Q: The target is the bacterial very short patch repair endonuclease: MSETPEQRSRTMRAVRSRDTAPEMVVRRFLHAAGLRFRLHDRRLPGVPDLVFPSRRVALFVHGCFWHQHPGCKAADRPKSRPDYWNQKLDGNVARDARHLVELAAAGWTALVIWECETRDPQRLAALAARVVAAKT

The starting minibinder is: GDDDEYYYEDGKKYYYYQNDGIPEEEYNENKEMLADKIEDLKEKYGSNPRYADYFKRLYRLLKENASIAKIEELIFELVLRIEEDE

Co-folded model of the target and the binder:
Amino acid sequence: MSETPEQRSRTMRAVRSRDTAPEMVVRRFLHAAGLRFRLHDRRLPGVPDLVFPSRRVALFVHGCFWHQHPGCKAADRPKSRPDYWNQKLDGNVARDARHLVELAAAGWTALVIWECETRDPQRLAALAARVVAAKT
Amino acid sequence: GDDDEYYYEDGKKYYYYQNDGIPEEEYNENKEMLADKIEDLKEKYGSNPRYADYFKRLYRLLKENASIAKIEELIFELVLRIEEDE
Repeated sequence: MSETPEQRSRTMRAVRSRDTAPEMVVRRFLHAAGLRFRLHDRRLPGVPDLVFPSRRVALFVHGCFWHQHPGCKAADRPKSRPDYWNQKLDGNVARDARHLVELAAAGWTALVIWECETRDPQRLAALAARVVAAKT
Repeated sequence: GDDDEYYYEDGKKYYYYQNDGIPEEEYNENKEMLADKIEDLKEKYGSNPRYADYFKRLYRLLKENASIAKIEELIFELVLRIEEDE
């Protein structure tokens, strides 16, 4: 309580949620596959987790719950307060869809890998192949 | 908690969330949503001793006001374990 907001903000800024475990798995795999990328480009719609500028690929690593992975148990919605929570989650889905449209309109290939898929090496390999194939 | 990523803008607290900054009130609302999801999982799976440790850890994180990231990670581990068992 005695800390100024600026002091606490500066200290906590170094800890970012952008380096979550699923995102780190994807980053390490793609880097080991020889791909190079930029992170969290705030100038692109939706602030893609990984950006491959020379290929014009924008890659999102989506949490299954917050981005509502279709058919995924991890995306099951809370049953309490359904009108309230469903509106918030539906809003996330709609925003994600808009960002993909905006990226496509700007000439970017937008790719998504879901949190649950990052545990499967075959899904990671397929993702790498999609990045390589997107704009050769 | 101490793992939360946040900043201040014009004296107002914002948390980093899904590659963006959201106001503290919205961040706290998202924690409430996770708490409700935990309650639903507890209702369905809480009597199964295989998952008892998961629920103890989840409620401890809620009581400690842990970051959304920590709570989400543990929920995801529980769900994966449930899927493997089913």

A: All structures and binding changes here are computed predictions, not laboratory measurements.

Q: After the binder swap I82R, does it attach to the target better?

A: No, it is predicted to attach far less well. I82, in binder helix 3, rests against target K73. Arginine keeps that contact but puts one positive charge beside another, so repulsion is a likely cause. The starting design stays as the reference, the best design so far.

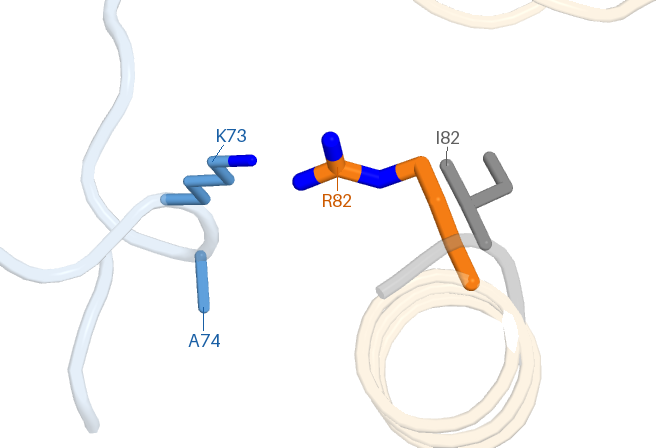
I82R, with the old side chain gray, the new one orange and target K73 and A74 blue. These views use one predicted model apiece and draw its polar contacts as dashes; the text counts only contacts that most of the models share.

Q: What's the verdict on E72L?

A: Unfavourable, with weaker predicted binding. E72, also in helix 3, both touches and hydrogen-bonds to target W66. Leucine lies against target F65 and W66, but its side chain cannot form that bond, and the extra nonpolar contact apparently fails to compensate.

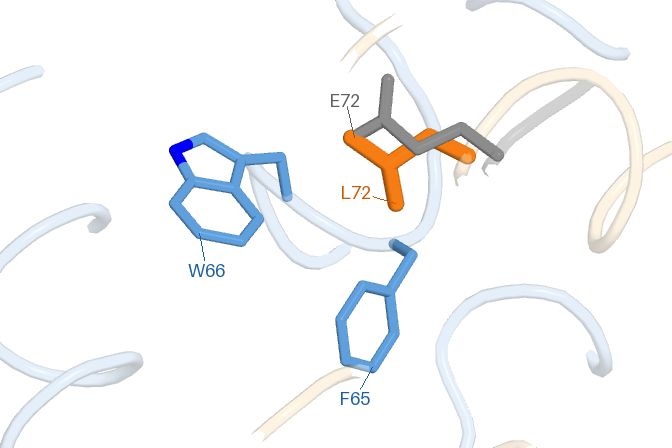
E72L beside target F65 and W66.

Q: How does E29F affect complex formation?

A: Complex formation is predicted to be strongly disfavoured. E29, in helix 1, touches target Y84 and W85, hydrogen-bonds to that tyrosine and forms a salt bridge with target K88. Phenylalanine can supply neither polar link, which may explain the drop, but the variant's placement is too uncertain to describe its contacts.

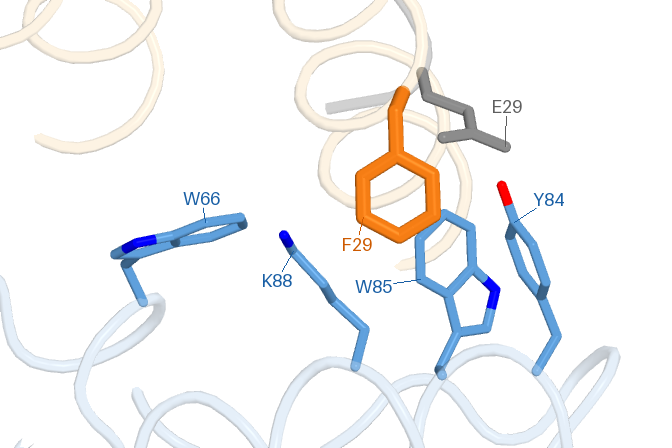
E29F with target W66, Y84, W85 and K88.

Q: Is the L34F version a better binder than the reference?

A: No, it is modelled as a much poorer binder. Both side chains at this helix 1 position meet target F65 and W66. With phenylalanine, some contacts appear elsewhere, but binder E29, M33 and K37 lose contacts with target W85, P78 and A74, respectively. The bulkier ring may disturb how the helix sits.

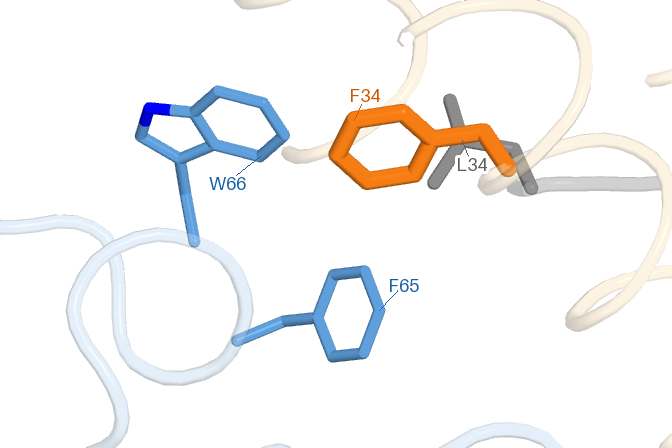
L34F next to target F65 and W66.

Q: Does the binder attach better after L80M?

A: Yes, it is predicted to attach better, and L80M enters the reference. Leucine and methionine both lean on target R119 from helix 3. The longer, more flexible methionine may fit better along the arginine's hydrocarbon stretch, though no new contact accounts for the gain.

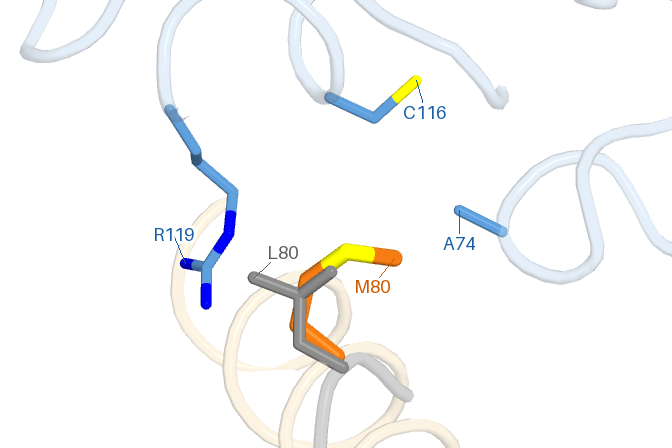
L80M with target A74, C116 and R119.

Q: What's the verdict on L34Y?

A: Unfavourable, with far weaker computed binding. Leucine touches target F65 and W66, whereas tyrosine keeps only F65. Binder I68 and E72 also stop packing against target W66. Together with L34F, this suggests that an aromatic ring is too large here.

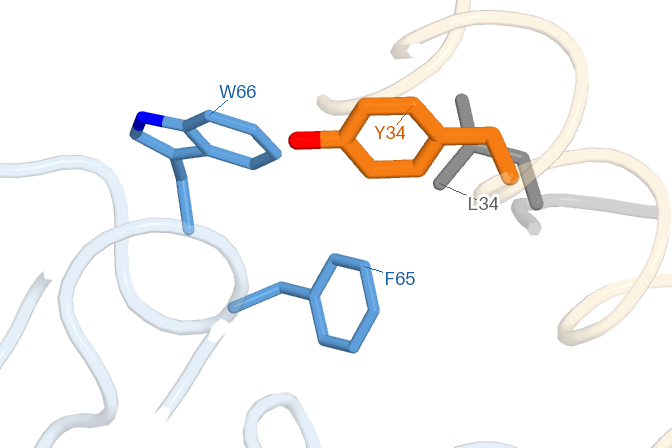
L34Y beside target F65 and W66.

Q: What does Y8V do to complex formation?

A: It is predicted to leave complex formation about the same. Y8, in strand 1, only grazes target E6 and S9, and valine makes no lasting contact, so there is probably little to lose. The reference keeps Y8.

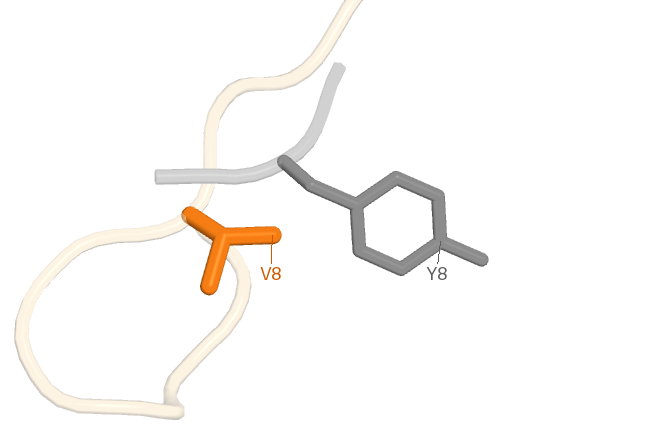
Y8V, with no target residue near enough to draw.

Q: Is the M80V version a better binder than the reference?

A: No, it is expected to be a poorer one. Valine still touches target R119, as methionine does, but binder L34 and I68 lose contact with target W66. A short, branched side chain may fill this space less well, and valine is generally less suited to a helix.

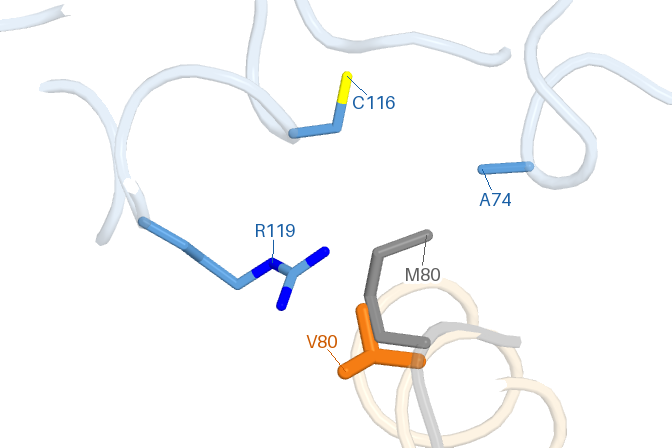
M80V with target A74, C116 and R119.

Q: Does E9Q make the binder attach better?

A: No, predicted attachment is about as before. Neither glutamate nor glutamine holds a steady contact with the target from this strand 1 position, which probably explains why removing the charge matters little. The swap is not kept.

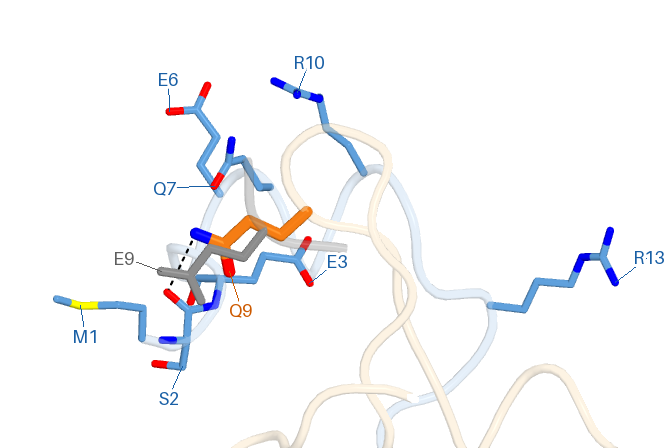
E9Q with target residues including E6, Q7, R10 and R13.

Q: What's the verdict on E72Q?

A: Unfavourable: modelled binding weakens. Glutamine stays against target W66 and removes a negative charge near target E115, which might seem helpful. However, the hydrogen bond to W66 disappears, as it does with leucine. Both trials suggest that this bond is worth more than relief from the repulsion.

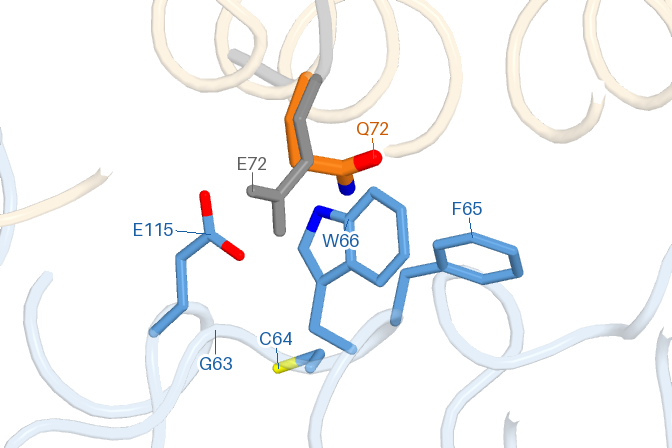
E72Q with target G63, C64, F65, W66 and E115.

Q: Predict the effect of Y17F on complex formation.

A: Complex formation is predicted to be favoured, so Y17F joins L80M in the reference. Y17, in strand 2, hydrogen-bonds to target W66, while phenylalanine, lacking the hydroxyl, packs against it. Binder Q18 also gains a hydrogen bond to target H67, and binder M33 regains contact with target P78. A plain ring may let this region settle more snugly.

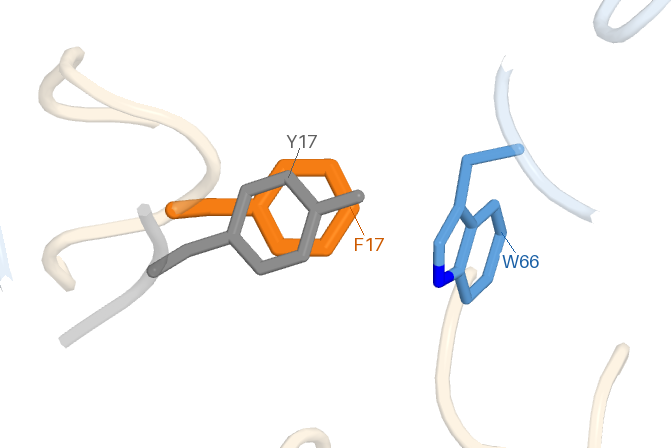
Y17F beside target W66.

Q: Is the D36L version a better binder than this reference?

A: No, it is predicted to be far poorer. From helix 1, D36 touches target P78, hydrogen-bonds to target S80 and W85, and forms a salt bridge with target R81. Leucine merely rests on W85, and the binder shifts position. Losing the polar network is the likely cause.

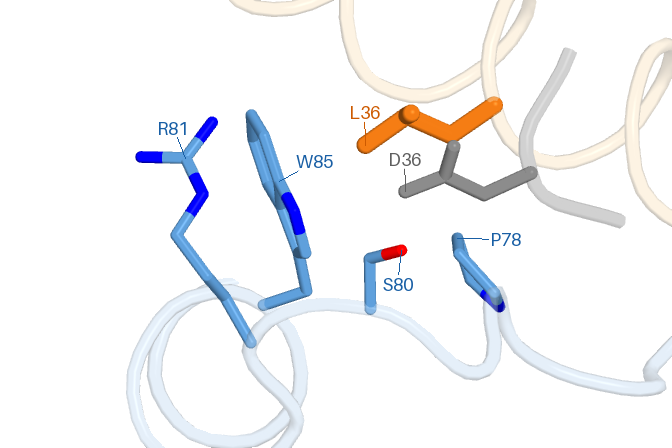
D36L with target P78, S80, R81 and W85.

Q: Does the binder attach better with D36F?

A: No, it is expected to attach less well. Phenylalanine lies against target S80, R81 and W85, without aspartate's hydrogen bonds or salt bridge. Its broader contact may explain why it costs less than leucine does.

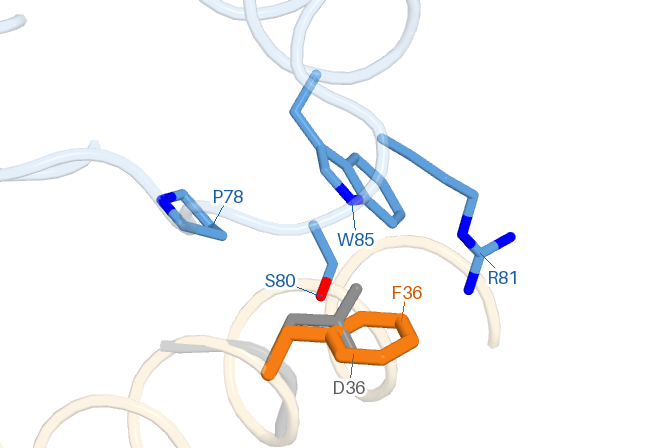
D36F among target P78, S80, R81 and W85.

Q: What's the verdict on Y6M?

A: Unfavourable, with weaker predicted binding. Y6, in strand 1, sits against target P5 and S9, and its backbone hydrogen-bonds to that serine. Methionine holds none of these contacts, suggesting that the ring helps keep the strand on the target.

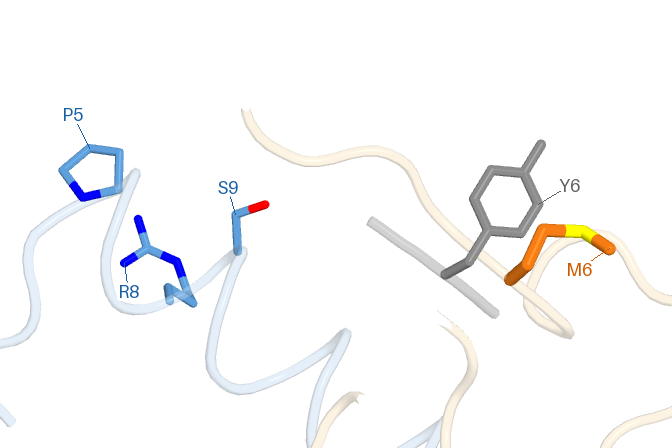
Y6M with target P5, R8 and S9.

Q: How does Y6L affect complex formation?

A: Complex formation is predicted to be disfavoured. Leucine also gives up the contacts with target P5 and S9, and in both trials binder M33 loses touch with target P78. Being hydrophobic seems insufficient here, and tyrosine's broad, flat shape may be what counts.

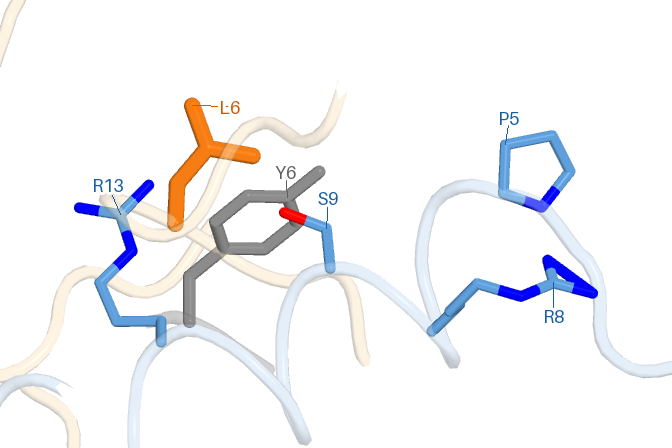
Y6L with target P5, R8, S9 and R13.

Q: Is the N19E version a better binder than the reference?

A: No, it is modelled as a poorer one. N19, in a binder loop, hydrogen-bonds to target H40, D49 and the backbone of V47, while its own backbone bonds to target R42. Glutamate keeps no stable contact, and the binder sits differently. It is plausibly too long for this site, and its charge may be repelled by target D49.

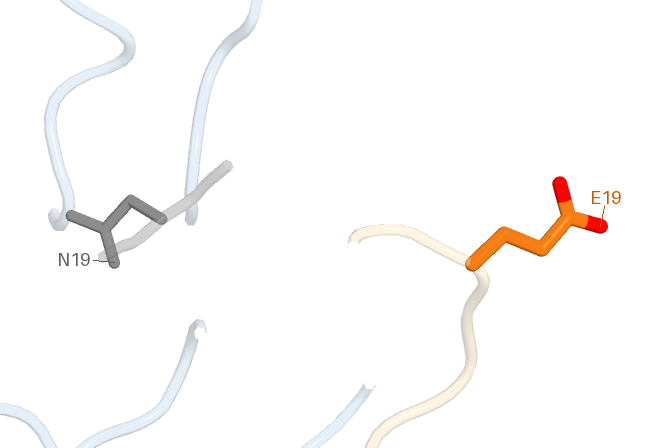
N19E, with the old binder laid onto the new pose and no target residue near enough to draw.

Q: Does the binder attach better after F76H?

A: No, it is predicted to attach less well. F76, in helix 3, contacts target A74, E115, C116 and R119. Histidine keeps the first three but trades R119 for target C64 as the binder moves. The smaller, more polar ring probably covers this patch less effectively.

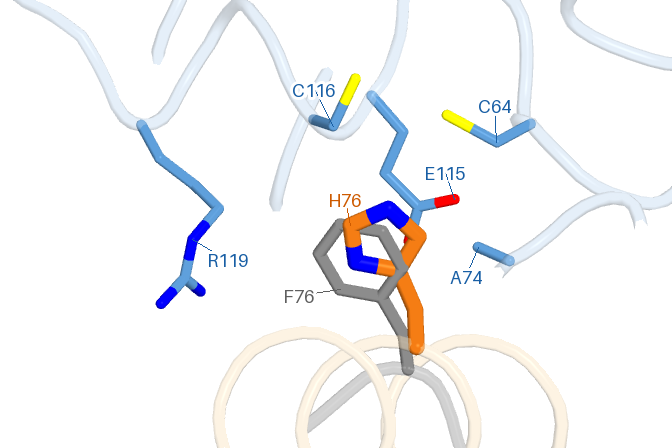
F76H with target C64, A74, E115, C116 and R119.

Q: What's the verdict on D2Q?

A: Neutral: computed binding is essentially unchanged, and the swap is not kept. D2, in a binder loop, makes a backbone hydrogen bond to target R8, whereas glutamine has no persistent contact. That bond, so near the chain's end, appears to contribute little.

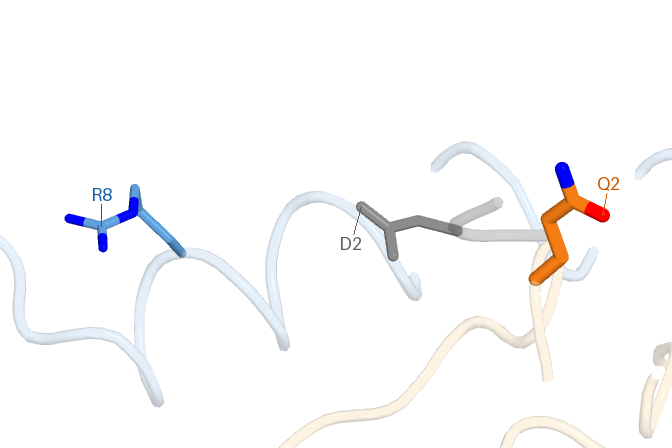
D2Q beside target R8.

Q: Which design is best overall?

A: The one carrying L80M and Y17F. It is predicted to bind far better than the start, and its interface is modelled with confidence. Its sequence is: GDDDEYYYEDGKKYYYFQNDGIPEEEYNENKEMLADKIEDLKEKYGSNPRYADYFKRLYRLLKENASIAKIEELIFELVMRIEEDE

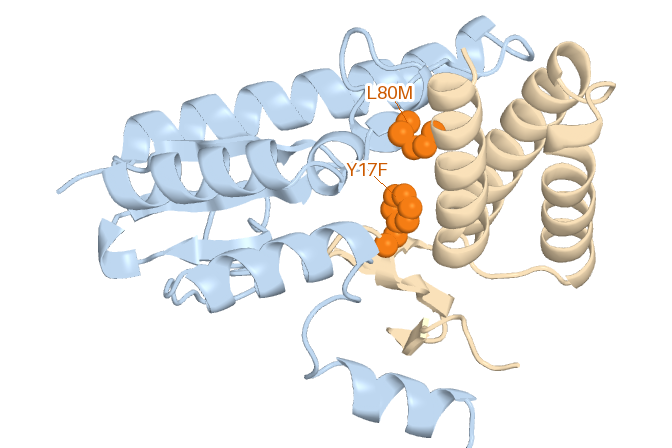
The whole final complex, with the target pale blue, the binder pale orange and the side chains from Y17F and L80M as orange spheres.

Q: What does this target want from a binder?

A: The predictions favour nonpolar side chains of the right shape. Around target F65 and W66, that means phenylalanine at binder position 17 and leucine, rather than an aromatic ring, at 34. Binder M33 also packs widely there, though no trial tests it. Near target C116 and R119, they favour binder F76 and M80, and against target P5 and S9, binder Y6.

They also favour keeping the binder's polar anchors: N19 for target H40, V47 and D49; E29 for target Y84 and K88; D36 for target S80, R81 and W85; and E72 for target W66. Binder positions 2, 8 and 9 tolerate the swaps tried.

They weigh against replacing the acidic anchors with hydrophobic residues, putting glutamate at binder position 19 or glutamine at 72, and placing a positive charge at 82, beside target K73.